# Editing a helical minibinder against a DUF2958 domain

A tyrosine on a β-strand, alongside an isoleucine and several polar and acidic side chains, marks the site examined here. The target is a DUF2958 domain-containing protein from Flavobacteriaceae, and the binder is a 70-residue helical miniprotein.

Target sequence: MKLITQHLTNRFDQIGNQSEIENPLIIAKFFNPGGAGTWYATEYNPETKICYGYVTGLAYDEWGTFSIDELETVQLPFGLSIERDIHFDEIHFKELMQKKRLNELPKKDLQQDKNQGLERS

Starting binder: SDFEIARALQEAADEGGSENDYFFLIRENERLLRKYPGSPEVPELAADLARAKRLLPEKIEERERERAAQ

Predicted structure:
């Protein structure tokens, strides 16, 4: 499956480098439909076809670079491949992390976490 | 591998790389130096990083001039 469209290329260019952005915008999501691995891209270099972003569901959840050419060559069982989530809405990283934390914690802990931001509190 | 991507980024920067190639290269070399401080690649990565940081301001100014000329 082609993971980067011309529309996405234009969008990554509009947003540009996000190295200095505390809460970067996640522009695209790629995923393994048959197993582990999700790639959230904040930047894309069309000359090298390398993305920068946040990778989850493998050995570690971590920031890093990943190659679109490599992802497009992955062959999964049953003829599956890495897919782009075509219904993905752009989301800022901290909002994504808040959603992941909510899925791991009860609602009581959510309220406590907000207050603890101020250990500050 | 992590070092293979860093080599590809260095090659793109060396081939008349743009501001964007330098942002990717600097960020990746900094990440690798933090992640693998004992690696035999460290001296080369550090030298490449220092050179890229010296060149980045010029690449930023080139991009700004090109944009203003359009």
């Amino acid at each position: 499956m082609k993971l980067i469209t011309q529309h996405l290329t234009n969008r990554f260019d509009q947003i540009g480098n996000q190295s200095e952005i505390e809460n970067p915008l996640i522009i695209a999501k790629f995923f393994n439909p048959g197993g582990a691995g999700t790639w959230y891209a904040t930047e894309y270099n069309p000359e090298t076809k390398i993305c920068y972003g946040y990778v989850t569901g493998l050995a570690y959840d971590e920031w890093g670079t990943f190659s679109i050419d490599e992802l497009e060559t992955v062959q999964l069982p049953f003829g599956l491949s890495i897919e782009r989530d075509i219904h993905f809405d752009e989301i800022h990283f901290k909002e994504l992390m808040q959603k992941k934390r909510l899925n791991e914690l009860p609602k009581k802990d959510l309220q406590q976490d907000k207050n603890q931001g101020l250990e500050r509190s | 591998s992590d070092f293979e991507i860093a080599r590809a980024l260095q090659e793109a920067a060396d081939e008349g790389g743009s501001e964007n190639d330098y942002f990717f290269l600097i960020r990746e070399n900094e990440r690798l130096l933090r992640k693998y401080p004992g690696s035999p690649e460290v001296p080369e990565l550090a030298a490449d990083l220092a050179r890229a940081k010296r060149l980045l301001p010029e690449k930023i100014e080139e991009r700004e001039r090109e944009r203003a000329a359009q």

All structures are predicted, and every effect reported comes from a computed assessment of the interface, not from measurement.

Initially, binder helix 1 rests Ile5 on target Thr65 and Leu9 on target Ile50. From helix 2, Phe24 covers target Glu43, Tyr44, Asn45, Ile50, Cys51 and Tyr52. All edits are in the binder, and each mutant is compared with the parent sequence, the best design up to that point.

## 1. Phe23Lys and Arg27Thr

This mutant underperforms in silico. In the parent sequence, helix 2 places Phe23 against target Asn17, while Arg27 hydrogen-bonds to target Asn17 and Ser19, pairs with Glu43 and lies on Tyr52. The mutant has no reliable pose. Short, neutral threonine cannot replace that salt bridge, although the two edits cannot be separated here.

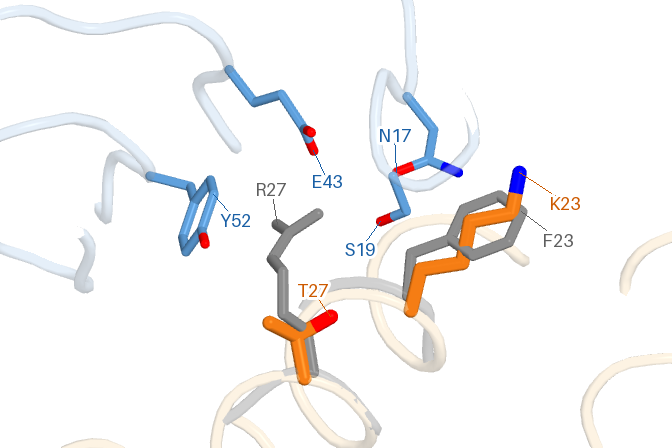
Arg27Thr and Phe23Lys overlaid on the parent's pose near target Asn17, Ser19, Glu43 and Tyr52, with old side chains gray, new ones orange and target residues blue. These views use one predicted model apiece and draw its polar contacts as dashes; only those that persist from model to model count as bonds in the text.

## 2. Phe23Ala

Phe23Ala is expected to reduce affinity. The binder can no longer be placed with confidence, possibly because a methyl group is too short to cover target Asn17 as the ring does.

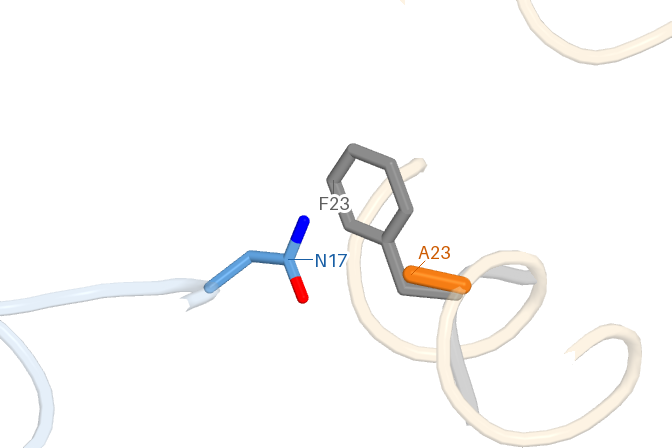
Phe23Ala overlaid on the parent's pose beside target Asn17.

## 3. Ile5Leu and Lys35Arg

The double mutant is predicted to bind more weakly. Ile5 in helix 1 normally touches target Thr65, and Lys35 in helix 2 forms a salt bridge with target Glu62. Both edits preserve chemical class but alter shape, and the resulting pose is too uncertain to show which matters.

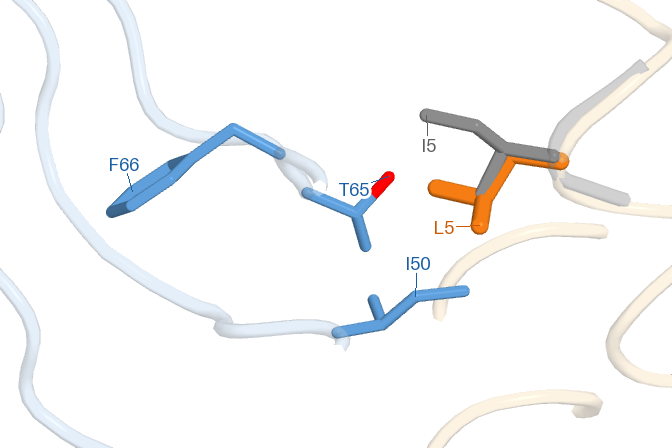
Ile5Leu overlaid on the parent's pose near target Ile50, Thr65 and Phe66.

## 4. Ile5Gln

Ile5Gln underperforms in silico and yields no dependable pose. A flexible polar amide probably suits the surface around target Thr65 less well than compact, hydrophobic isoleucine. The starting design remains the parent sequence.

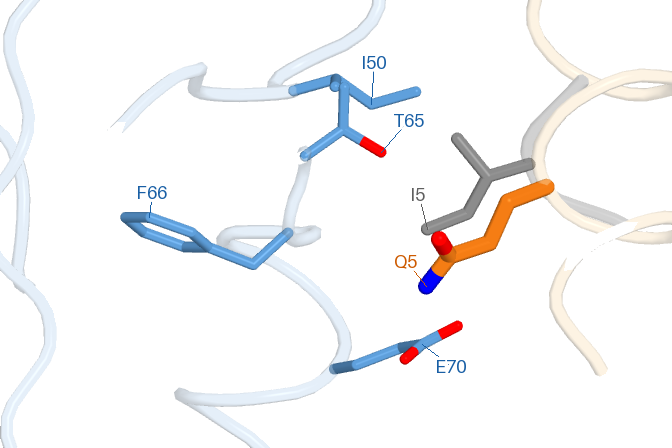
Ile5Gln overlaid on the parent's pose near target Ile50, Thr65, Phe66 and Glu70.

## 5. Ala8Arg and Phe23Tyr

Together, these edits are expected to enhance affinity. Ala8 in helix 1 has no consistent target contact. Arg8, by contrast, lies along target Ile50, hydrogen-bonds to the Thr48 backbone and Ser67, and forms salt bridges with Asp69 and Glu70. Binder Tyr23 simply retains the contact with target Asn17.

Arginine's aliphatic stem and charged tip suit a hydrophobic patch bordered by acids, making it the likelier contributor, though neither edit is tested alone. Both enter the parent sequence.

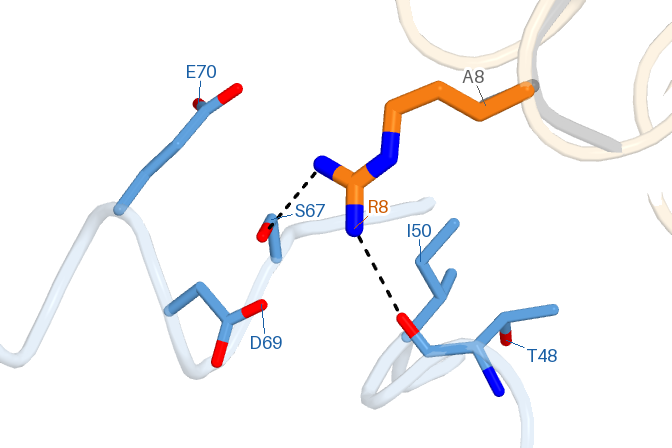
Ala8Arg with target Thr48, Ile50, Ser67, Asp69 and Glu70.

## 6. Ile5Ala and Lys35Arg

This pair is predicted to bind far more weakly. Binder Ile5 now nestles against target Ile50, Thr65 and Phe66, while Lys35 still pairs with target Glu62. The mutant lacks a credible pose. Alanine would leave much of the hydrophobic patch uncovered, but Lys35Arg may share responsibility.

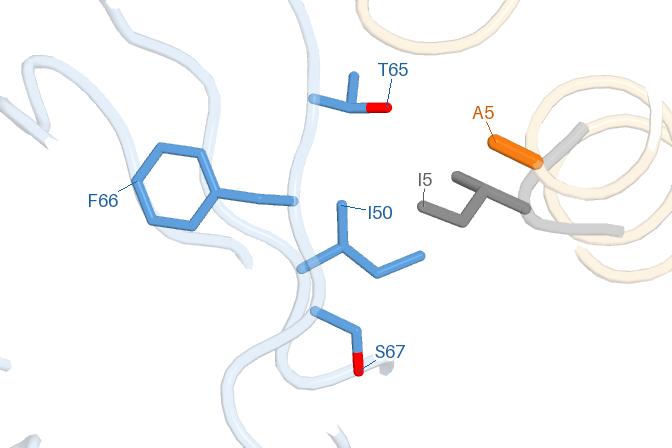
Ile5Ala with target Ile50, Thr65, Phe66 and Ser67.

## 7. Asn20Leu

Asn20Leu is expected to reduce affinity. Asn20 in helix 2 only grazes target Tyr44 and Asn45, whereas leucine packs against Asn45. Elsewhere, binder Arg27 exchanges its hydrogen bond to target Ser19 for simple contact, and binder Arg31 leaves target Gly64. Added hydrophobic bulk may be a poor match for this polar edge.

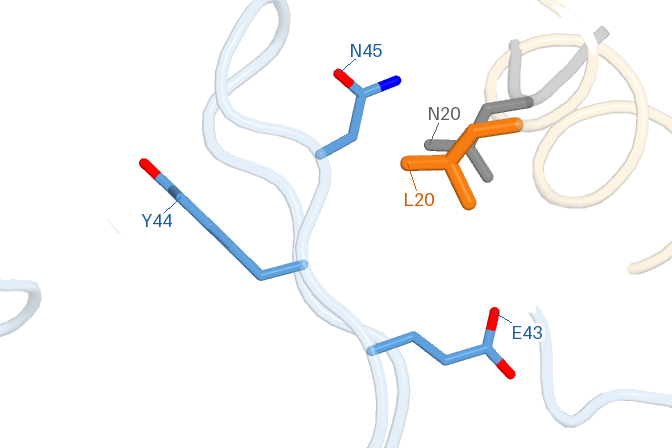
Asn20Leu with target Glu43, Tyr44 and Asn45.

## 8. Tyr23Lys

Tyr23Lys outperforms the parent sequence in silico and is carried forward. Lysine rests on target Asn17 just as tyrosine does, and binder Arg27 loses its hydrogen bond to target Ser19, so the contacts do not explain the gain. A long, positive side chain may suit this generally acidic site. In hindsight, Arg27Thr becomes the likelier liability in mutant 1, although the background differs.

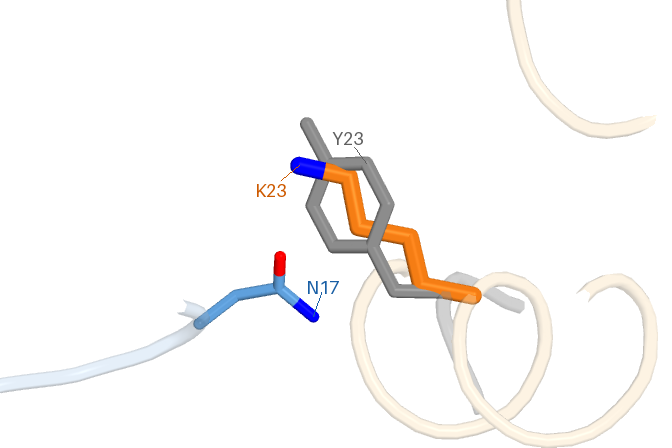
Tyr23Lys beside target Asn17.

## 9. Arg8Leu and Glu28Tyr

A large reduction in affinity is expected for this combination, whose pose is unresolved. Leucine cannot reproduce Arg8's hydrogen bonds to target Thr48 and Ser67 or its salt bridges to Asp69 and Glu70. In helix 2, a bulky ring replaces the Glu28 carboxylate that hydrogen-bonds to target Thr65. Either change could contribute.

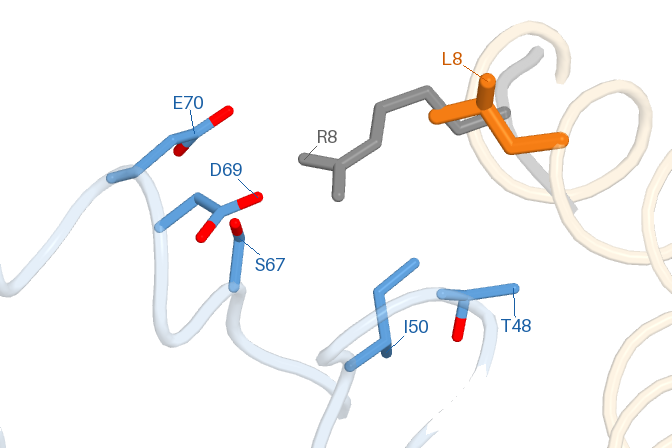
Arg8Leu with target Thr48, Ile50, Ser67, Asp69 and Glu70.

## 10. Ile5Thr and Phe24Val

The mutant underperforms by a wide margin in silico, with no trustworthy placement. Threonine brings a hydroxyl to Ile5's contact with target Ile50, Thr65 and Phe66, while valine is much smaller than the ring covering target Tyr52 and its neighbours. Two hydrophobic contacts are probably compromised at once.

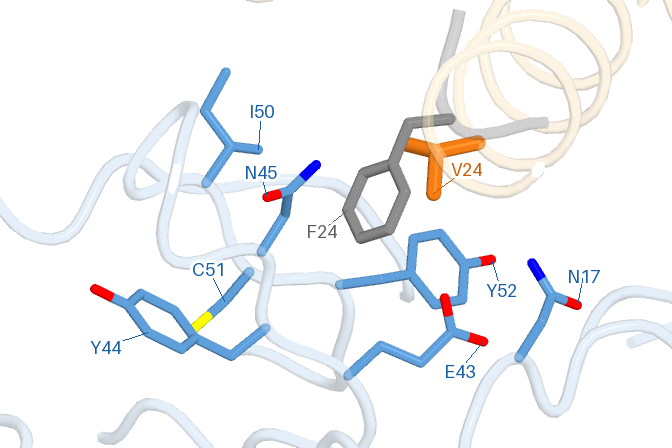
Phe24Val with target Asn17, Glu43, Tyr44, Asn45, Ile50, Cys51 and Tyr52.

## 11. Glu28Gln

Weaker binding is predicted for Glu28Gln. Glutamine keeps the hydrogen bond to target Thr65 and also packs against it, so lost contact is not the explanation. A charged carboxylate may be the better acceptor, or may help stabilize the binder itself.

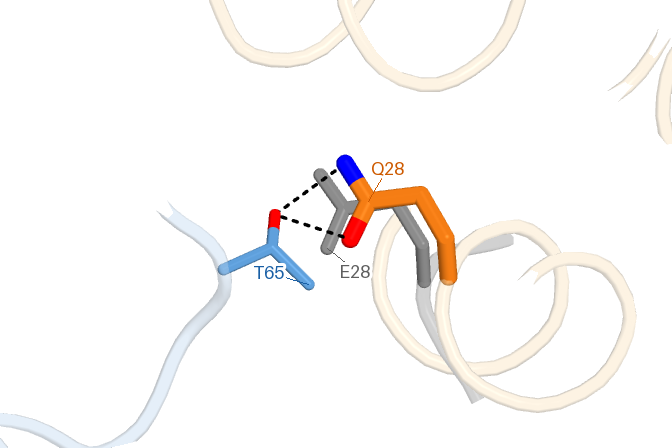
Glu28Gln beside target Thr65.

## 12. Phe24Leu

On its own, Phe24Leu is expected to reduce affinity sharply, and the pose becomes uncertain. Leucine is hydrophobic but lacks the broad, flat face that phenylalanine lays across target residues 43–45 and 50–52. This suggests that shape matters here as well as hydrophobicity.

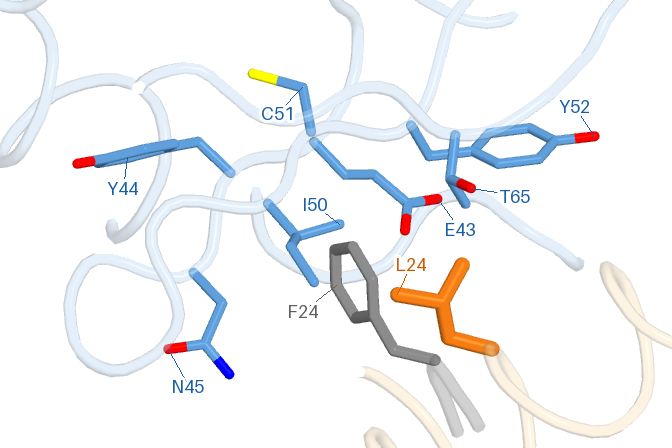
Phe24Leu with target Glu43, Tyr44, Asn45, Ile50, Cys51, Tyr52 and Thr65.

## 13. Asp21Thr

Asp21Thr is predicted to bind far more tightly and joins the parent sequence. Asp21 in helix 2 hydrogen-bonds to target Asn45 but holds a negative charge close to Glu47. Neutral threonine hydrogen-bonds to both. The binder's loop residue Ser18 also gains side-chain and backbone hydrogen bonds to target Glu47, and binder Leu9 reaches target Thr48.

Relief of charge repulsion plausibly lets this target loop settle against the binder. The gain comes despite losing the salt bridges from binder Arg8 to target Glu70 and from binder Lys35 to target Glu62.

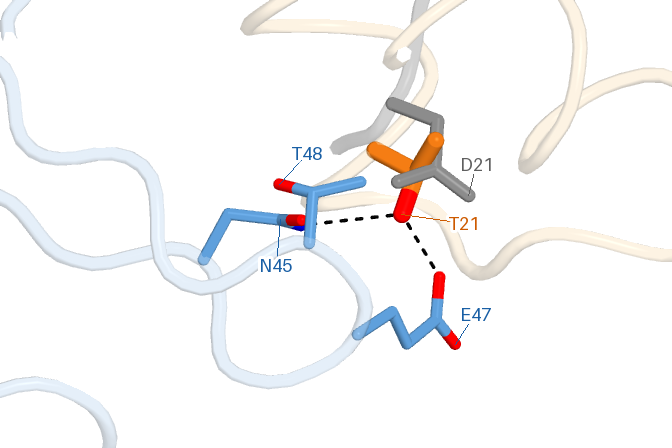
Asp21Thr with target Asn45, Glu47 and Thr48.

## 14. Arg27Pro and Glu28His

These edits underperform in silico. Pro27 makes no lasting target contact, giving up arginine's salt bridge to target Glu43 and its packing on Tyr52, which binder Arg31 now touches. His28 preserves both the hydrogen bond and packing with target Thr65. The lost bridge and proline's tendency to distort helices are plausible causes, but histidine's share is unknown.

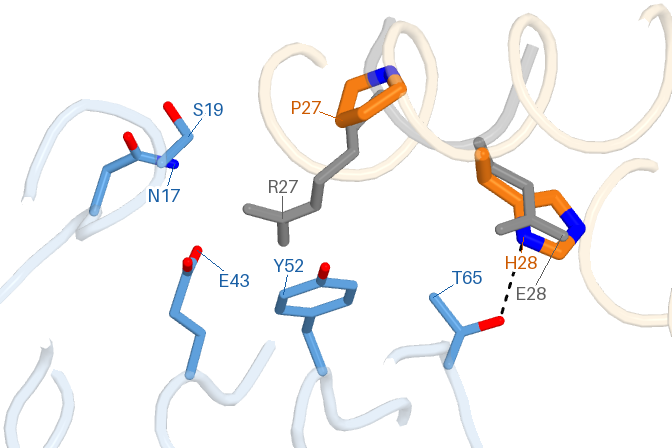
Arg27Pro and Glu28His with target Asn17, Ser19, Glu43, Tyr52 and Thr65.

## 15. Leu9Val

Much weaker binding is predicted for Leu9Val. From helix 1, leucine packs against target Thr48 and Ile50, which the shorter valine scarcely reaches. Salt bridges to target Glu70 and Glu62 return, as does binder Arg31's contact with target Gly64, yet these apparently cannot compensate for the looser packing.

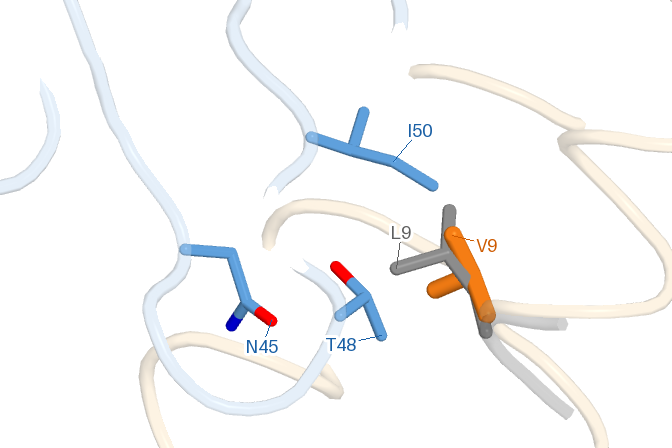
Leu9Val with target Asn45, Thr48 and Ile50.

## 16. Lys23Gln and Glu28Arg

This pair is expected to reduce affinity substantially. Gln23 only brushes target Asn17, where lysine packs against it. Arg28 retains the hydrogen bond and packing with target Thr65 but reverses the charge, near the binder's own Arg27 and Arg31. The modest contact changes do not account for so large an effect, and neither edit is isolated.

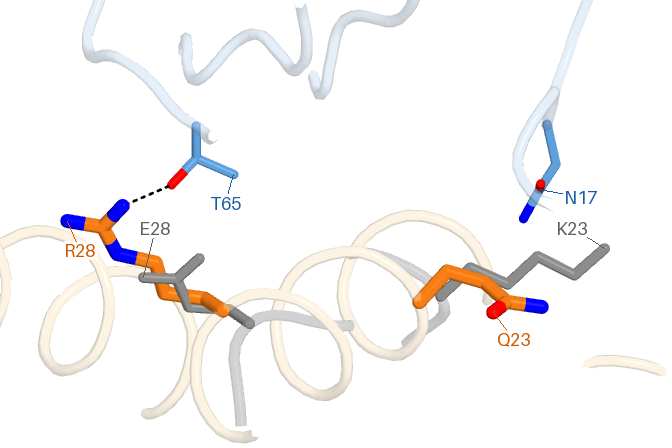
Glu28Arg and Lys23Gln with target Asn17 and Thr65.

## The resulting design

Mutant 13 is the best overall. It differs from the start by Ala8Arg, Asp21Thr and Phe23Lys, has a confidently modelled interface and is predicted to bind far more tightly.

Final binder: SDFEIARRLQEAADEGGSENTYKFLIRENERLLRKYPGSPEVPELAADLARAKRLLPEKIEERERERAAQ

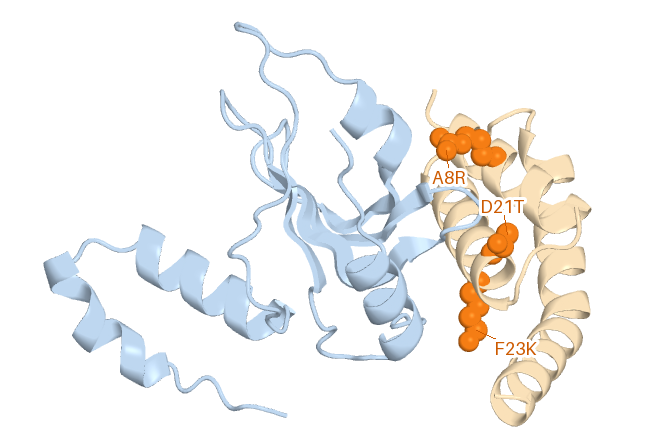
The final complex, with the target pale blue, the binder pale orange and side chains that differ from the start as orange spheres.

## What the target asks of a binder

The predictions favor a closely fitted hydrophobic centre: aromatic Phe24 over the target strands bearing Tyr44 and Tyr52, Leu9 reaching target Thr48 and Ile50, and Ile5 against target Ile50, Thr65 and Phe66.

Around it, they favor polar groups matched to an acidic rim. Binder Arg8 and Arg27 pair with target Asp69 and Glu43, respectively, though both are edited only alongside other positions. Neutral Thr21 and Ser18 hydrogen-bond to target Glu47, Asn20 engages target Tyr44 and Asn45, and the long Lys23 lies on target Asn17. Glutamate remains preferred at binder position 28, facing target Thr65. Binder Arg63 in helix 3 also pairs with target Asp13, but is untested.

The predictions argue against smaller side chains at binder positions 9 and 24, a polar residue at 5, leucine at 20, alanine at 23 and, especially, a negative charge beside target Glu47. Extra peripheral salt bridges appear to be no substitute for close central packing.